# Nanobody swaps against the phage gp6-like head-tail connector protein

Target, the phage gp6-like head-tail connector protein: MITLTDIKQHLRLDLNPDSETDPELQRMLDAAMDHVSQYLNRPVPWTDESSSEDVFPASVQAAVLLIVGDLYENREGATNGSVITANPTVERLLHMYRVGLGV

Starting nanobody, numbered sequentially along its chain: QVQLVESGGGLVQAGGSLRLSCAASGRNLGEYTTGWFRQAPGKEREFVAVVLWFGRDTDYAHSVKGRFTISRDNAKNTVYLQMNSLKPEDTAVYYCAVFTSPRSRGGLDYWGQGTQVTVSS

Predicted complex (target, then binder):
């Protein structure tokens, strides 16, 4: 699971709790998780059908952190969804876990 | 600000092994997520392996899982890709990358120039 501490380390921010900025970082994490979930067409994390364990692969975690970093850099006026979908490195990290959209 | 130099590529017979190195200067790799990607002629660059910041977890492309191992030597500021049981379809230019906070729509901040791996039948 990605924590606010992980995000603060990635962004090189003060690790102490901050009641003003911590909710904003959490919203960025939630947005990044939602974008990855939509791209993969599955919940993130997901449950492995054979083991019933939660699965959150390292490549997916890396993609989430890249997106959080982009959201943080553009926090004052970014069109975040378009930036995220245009990032080829994020797509390369996610590609193999993408499930089909057909039903 | 970060320079990455890949080495260790070459020509090898199918079934053989190679170890790629990615040496960094300018920043400590241990603080960052680091990965390997590859690109065969006429194909798009694809993910091969990743190790998360502080070495907390790894992942691999399905096509290399069980054959390739990513590792890191923080004292040498170097990340490695051990490639075993090589196949002709592993032939590509291999790139290492460091995942920092991106400043652009292009993704990763830093890439190496690549090292060629050629696997003959």
């Amino acid at each position: 699971m990605i924590t606010l501490t992980d995000i603060k380390q990635h962004l090189r921010l003060d690790l102490n709790p901050d009641s003003e900025t911590d909710p904003e970082l959490q919203r960025m994490l939630d947005a990044a998780m939602d974008h990855v979930s939509q791209y993969l067409n599955r919940p993130v994390p997901w449950t492995d059908e054979s083991s019933s364990e939660d699965v959150f692969p390292a490549s997916v975690q890396a993609a989430v952190l890249l997106i959080v970093g982009d959201l943080y850099e553009n926090r004052e006026g970014a069109t975040n969804g378009s930036v995220i979908t245009a990032n080829p490195t994020v797509e390369r990290l996610l590609h193999m876990y993408r499930v089909g959209l057909g039903v | 600000q970060v320079q990455l130099v890949e080495s260790g590529g070459g020509l090898v017979q199918a079934g053989g092994s190679l170890r790629l190195s990615c040496a960094a200067s300018g920043r400590n790799l241990g603080e960052y997520t680091t990965g390997w990607f590859r690109q065969a002629p006429g194909k798009e660059r694809e993910f091969v392996a990743v190790v998360l910041w502080f070495g907390r977890d790894t992942d691999y492309a399905h096509s290399v899982k069980g054959r390739f191992t990513i590792s890191r030597d923080n004292a040498k500021n170097t990340v490695y890709l051990q490639m075993n049981s090589l196949k002709p379809e592993d032939t590509a230019v291999y790139y290492c990358a460091v995942f920092t906070s991106p400043r652009s729509r292009g993704g990763l901040d830093y890439w190496g120039q690549g090292t060629q791996v050629t696997v003959s039948s």

All structures and binding effects described here are computed, not measured.

## CDR3 and the start of CDR2

Round 1. Binder Asp109, in CDR3, has no steady partner on the target. What does D109H do?

Prediction: Predicted affinity is about unchanged, and the starting design remains the incumbent, the best so far. The histidine rests against target Leu66, but an added contact need not bring a gain.

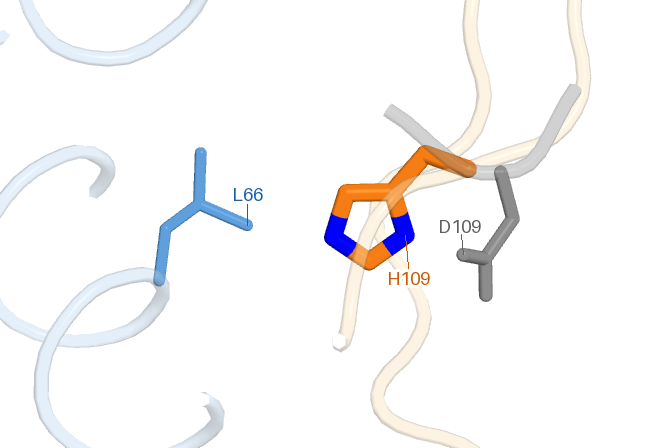
D109H beside target Leu66, with the old side chain gray, the new one orange and the target blue. Here and below, any dashes link polar atoms that lie close in one sampled model; the text counts only contacts that most of the models share.

Round 2. Binder Leu52, in CDR2, lies against the target's helical Ala58, Gln61 and Ala62. How does L52P fare?

Prediction: Predicted affinity is far lower, and the binder cannot be placed reliably. Proline probably fails to fill leucine's space and may also distort the backbone.

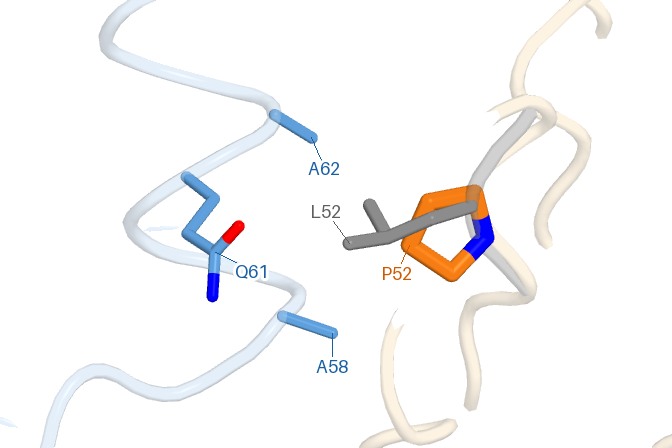
L52P with target Ala58, Gln61 and Ala62.

Round 3. Binder Val50, in CDR2, touches target Ala58 and Ser59. What follows from V50L?

Prediction: The swap leaves predicted affinity about level and is not kept. Leucine holds both contacts, so it seems to fit. Elsewhere, binder Trp53 gains a hydrogen bond to target Asp6, binder Asp59 gains one to the backbone of target Ser59, and binder Ser101 meets target Leu11.

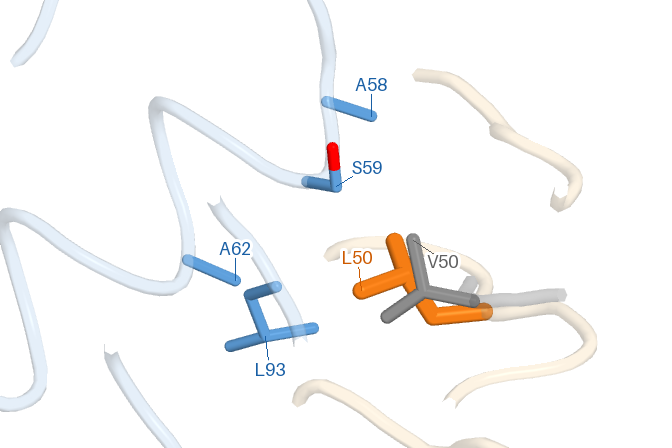
V50L among target Ala58, Ser59, Ala62 and Leu93.

Round 4. What if L52D puts a charge where binder Leu52 meets target Ala58, Gln61 and Ala62?

Prediction: Predicted affinity is much lower, with no trustworthy model of the complex. A short, charged side chain is probably costly to bury against two alanines.

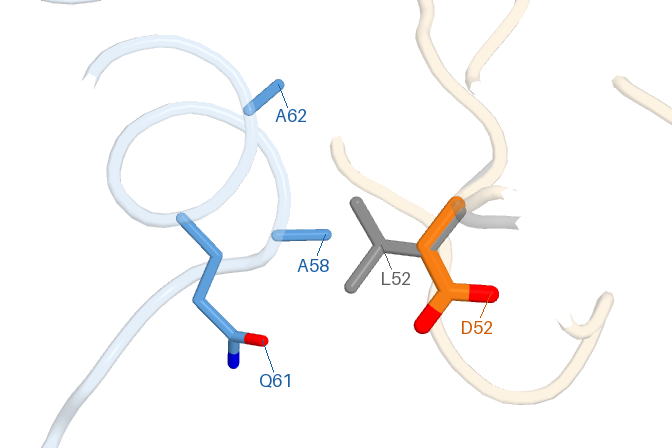
L52D with target Ala58, Gln61 and Ala62.

Round 5. Binder Leu108, in CDR3, makes no consistent target contact. Does L108I matter?

Prediction: There is little change in predicted affinity, and the incumbent stays. Isoleucine only grazes target Leu66, Asp70 and Asn87, while binder Asp59 stops packing against target Tyr97.

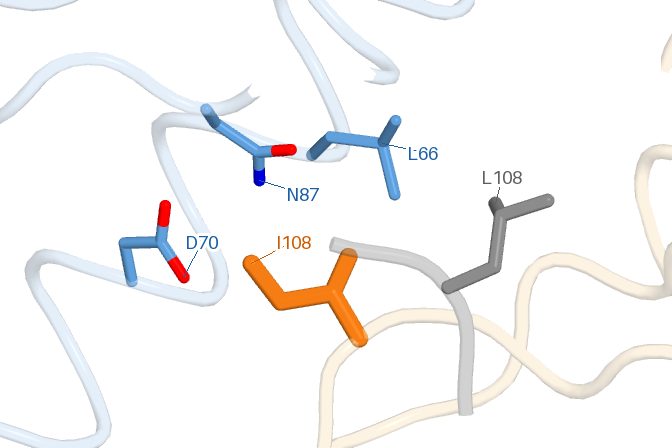
L108I near target Leu66, Asp70 and Asn87, with the old binder overlaid on the new pose.

Round 6. Binder Pro102, in CDR3, sits against target Gly69. What comes of P102Y?

Prediction: Predicted affinity is similar, so proline stays. Tyrosine leans on target Glu73 instead, apparently an even trade.

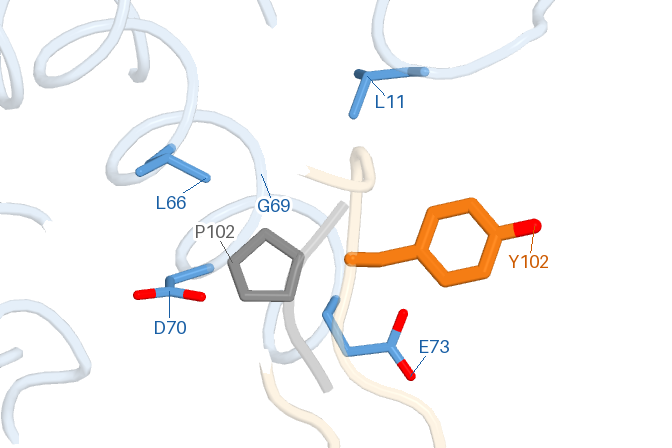
P102Y with target residues including Gly69 and Glu73.

Round 7. How does V50T fare, where binder Val50 contacts target Ala58 and Ser59?

Prediction: It gives lower predicted affinity. Threonine touches the same pair, but packing between binder Asp59 and target Tyr97 is lost. Threonine resembles valine in shape, so its polar hydroxyl is the likely problem.

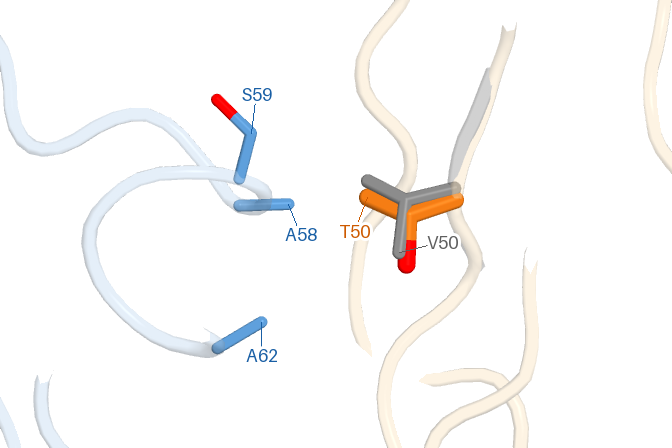
V50T beside target Ala58, Ser59 and Ala62.

## The CDR2 tip and the middle of CDR3

Round 8. Binder Trp53, in CDR2, rests on target Asp6 and Leu65. What does W53F do?

Prediction: Predicted affinity is higher, and this design becomes the incumbent. Phenylalanine keeps target Asp6 and exchanges Leu65 for Gln9 and His10. The smaller ring may settle more easily along this helical stretch.

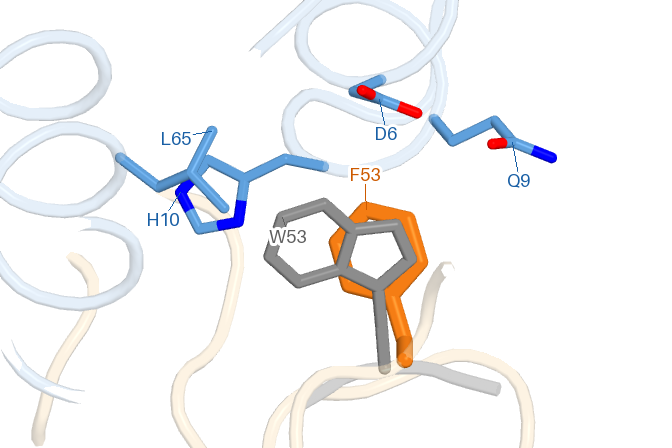
W53F with target Asp6, Gln9, His10 and Leu65.

Round 9. Binder Gly107, in CDR3, just brushes target Leu66. What is the effect of G107V?

Prediction: Predicted affinity hardly moves, and glycine stays. Valine finds no steady partner. Binder Phe37 gains contact with target Leu93, binder Leu108 shifts from target Thr89 to Asp70, and binder Asp109 hydrogen-bonds to target Thr89, without evident net benefit.

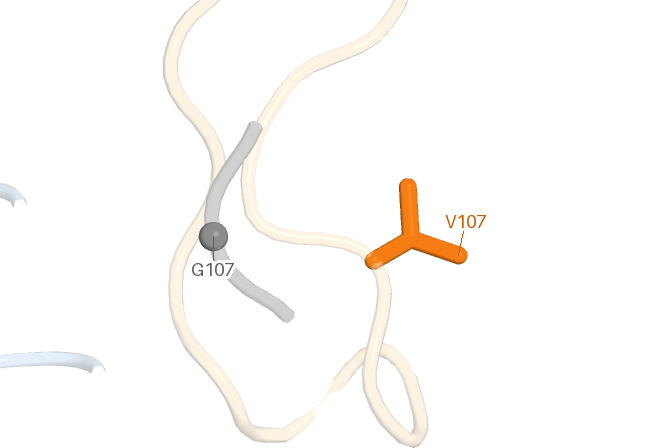
G107V, with the old binder overlaid on the new pose and no target residue near enough to draw.

Round 10. Binder Asp57, in CDR2, lightly touches target Ala58 and Gln61. How does D57M compare?

Prediction: The incumbent stands, as predicted affinity is about equal. Methionine only skims those residues and target Phe56, suggesting a peripheral position. A backbone hydrogen bond between binder Glu31 and target Arg12 disappears.

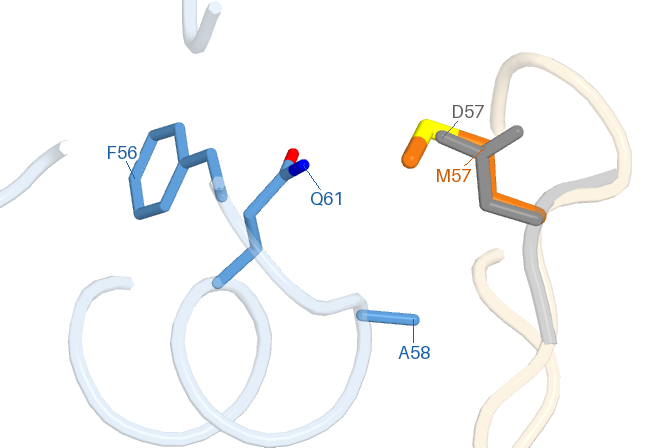
D57M near target Phe56, Ala58 and Gln61.

Round 11. Binder Phe54, in CDR2, lies against target Asp6 and Leu65. What happens with F54Y?

Prediction: Predicted affinity holds roughly steady, and the swap is dropped. Tyrosine moves to target Gln9, while binder Phe53 picks up target Leu65, binder Arg56 forms a salt bridge with target Asp6, and binder Asp57 meets target Ala58. Two losses may offset this: binder Glu31's backbone hydrogen bond to target Arg12, and binder Asp59's packing against target Tyr97.

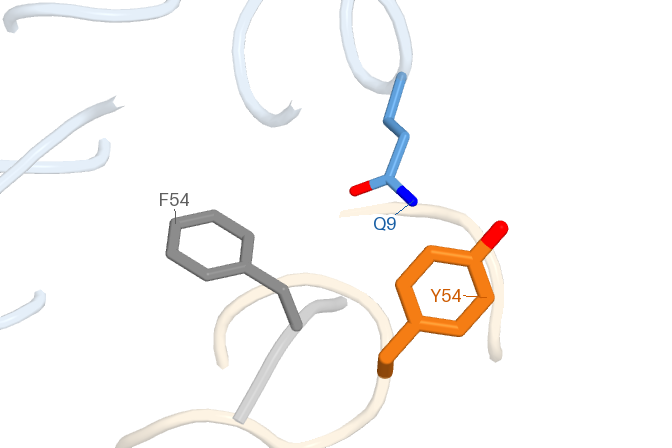
F54Y beside target Gln9, with the old binder overlaid on the new pose.

Round 12. Binder Gly106, in CDR3, scarcely reaches target Asp70. What does G106N bring?

Prediction: With predicted affinity essentially unchanged, glycine remains. Asparagine has no lasting target contact, and binder Leu108 leaves target Thr89.

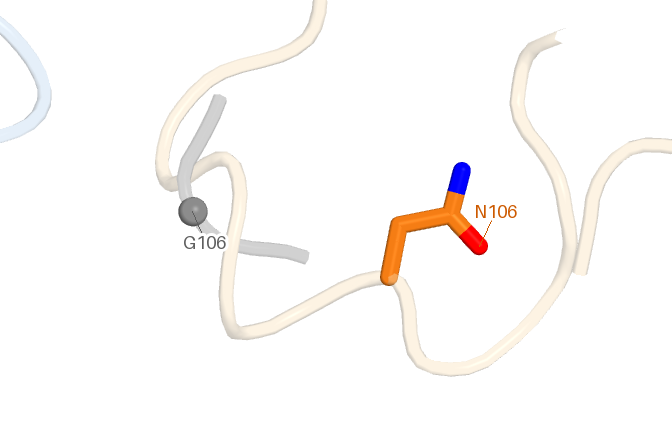
G106N, with the old binder overlaid on the new pose and no target residue within drawing range.

Round 13. Binder Ser101, in CDR3, grazes target His10 and Leu11. How does S101T fare?

Prediction: Predicted affinity is about the same, so serine stays. Threonine nestles against target Leu11, Gly69 and Glu73, and the contacts do not explain why this brings no gain.

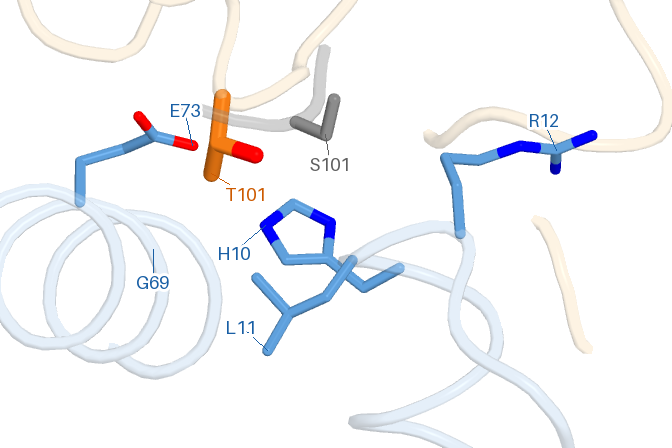
S101T with target His10, Leu11, Arg12, Gly69 and Glu73.

## The target surface from Ala58 to Glu73

Round 14. What if L52F sets an aromatic ring where binder Leu52 touches target Ala58, Gln61 and Ala62?

Prediction: Far lower predicted affinity results, and no dependable pose emerges. The ring is probably too bulky. Together with proline and aspartate, it suggests a site that needs both leucine's shape and its nonpolar character.

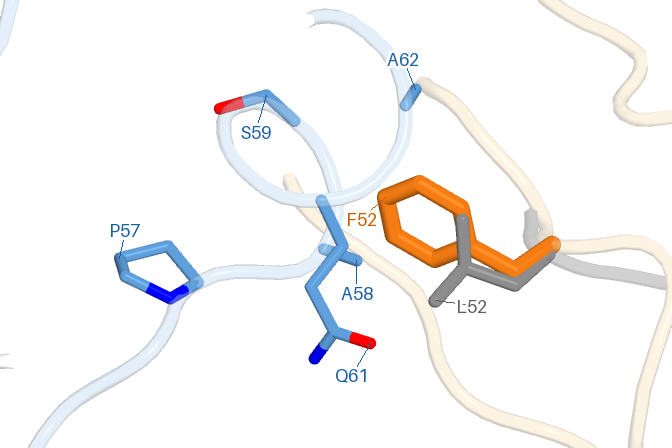
L52F overlaid on the earlier pose, near target residues including Ala58, Gln61 and Ala62.

Round 15. Binder Pro102 now contacts target Gly69 and Glu73. What follows from P102L?

Prediction: Predicted affinity is comparable, and the incumbent stays. Leucine makes no steady target contact. Since tyrosine is also neutral, this side chain probably contributes little.

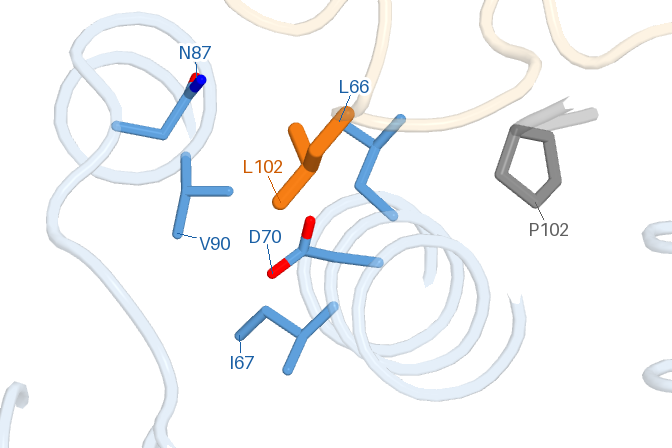
P102L near target Leu66, Ile67, Asp70, Asn87 and Val90, with the old binder overlaid on the new pose.

Round 16. Binder Asp59, in CDR2, touches target Ala58, Ser59 and Tyr97, hydrogen-bonding to the latter two. What does D59H do?

Prediction: Predicted affinity is much lower, and the binder's placement becomes uncertain. The larger histidine likely cannot reproduce the carboxylate's hydrogen-bond geometry.

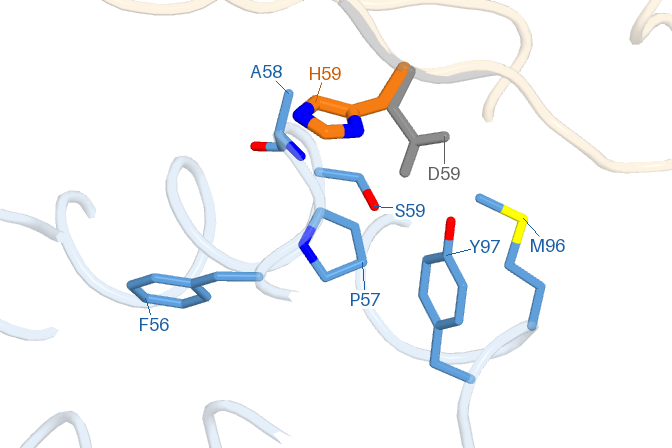
D59H overlaid on the earlier pose, near target residues including Ala58, Ser59 and Tyr97.

Round 17. Binder Phe99, in CDR3, presses against target Ala62, Leu66, Thr89 and Leu93. How does F99L compare?

Prediction: The swap gives higher predicted affinity and joins W53F in the incumbent. Leucine keeps only target Leu66 and Leu93, and binder Leu108 loses target Thr89. However, binder Thr100 gains a hydrogen bond to the backbone of target His10, and binder Ser101 meets target Gly69 and Glu73. A smaller nonpolar residue may let the neighboring loop settle closer.

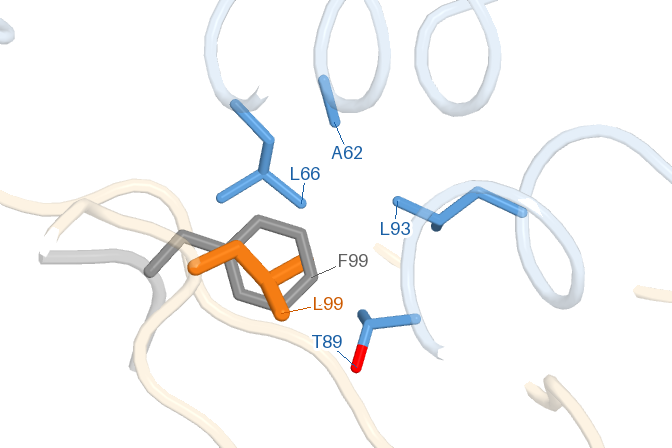
F99L among target Ala62, Leu66, Thr89 and Leu93.

Round 18. Binder Val50 still touches target Ala58 and Ser59. What comes of V50I?

Prediction: Predicted affinity is lower, so valine stays. Isoleucine keeps both contacts and binder Pro102 gains target Glu73, but binder Phe37, His62 and Leu99 lose target Thr89, Met96 and Leu93, respectively. Leucine is tolerated here in the starting design, so the trouble may be where isoleucine puts its extra bulk.

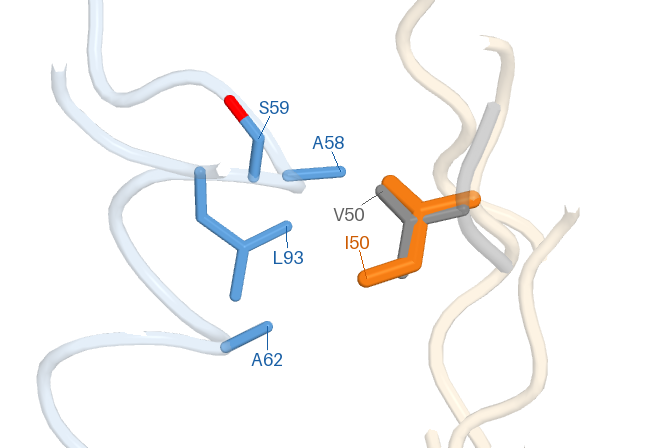
V50I with target Ala58, Ser59, Ala62 and Leu93.

## The whole interface

The best design overall is W53F+F99L, with far higher predicted affinity than the start and a confidently modelled interface.

Its sequence: QVQLVESGGGLVQAGGSLRLSCAASGRNLGEYTTGWFRQAPGKEREFVAVVLFFGRDTDYAHSVKGRFTISRDNAKNTVYLQMNSLKPEDTAVYYCAVLTSPRSRGGLDYWGQGTQVTVSS

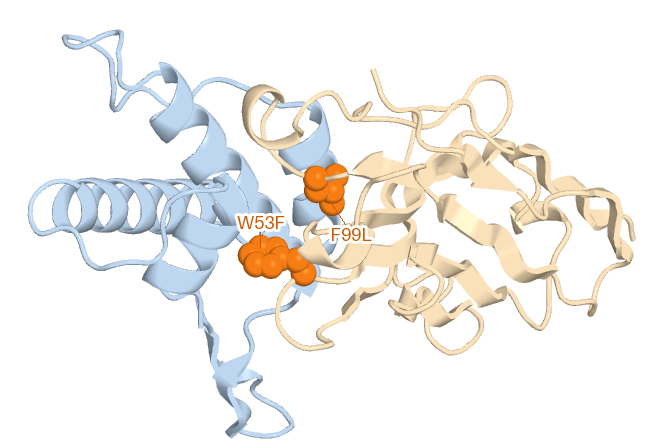
The final complex, with the target pale blue, the binder pale orange and the W53F+F99L side chains as orange spheres.

The predictions favor a closely fitted CDR2 against target Ala58 to Ala62. On the binder, that means leucine at 52, a hydrogen-bonding aspartate at 59, and valine or leucine at 50. They also favor phenylalanine over tryptophan at binder position 53, facing target Asp6, Gln9 and His10, and leucine over phenylalanine at 99, facing target Leu66 and Leu93.

In the final model, binder framework residues Phe37, Arg45, Phe47 and His62 cover the target surface around Arg92, Leu93 and Met96, and binder Glu31 forms a salt bridge with target Arg12. No swap tests these positions.

The predictions argue against proline, aspartate or phenylalanine at binder position 52, histidine at 59, and threonine or isoleucine at 50. The swaps tried at 54, 57, 101, 102 and 106 to 109 make little difference. Overall, the models favor well-fitted side chains at the central positions over extra bulk or added contacts at the edges.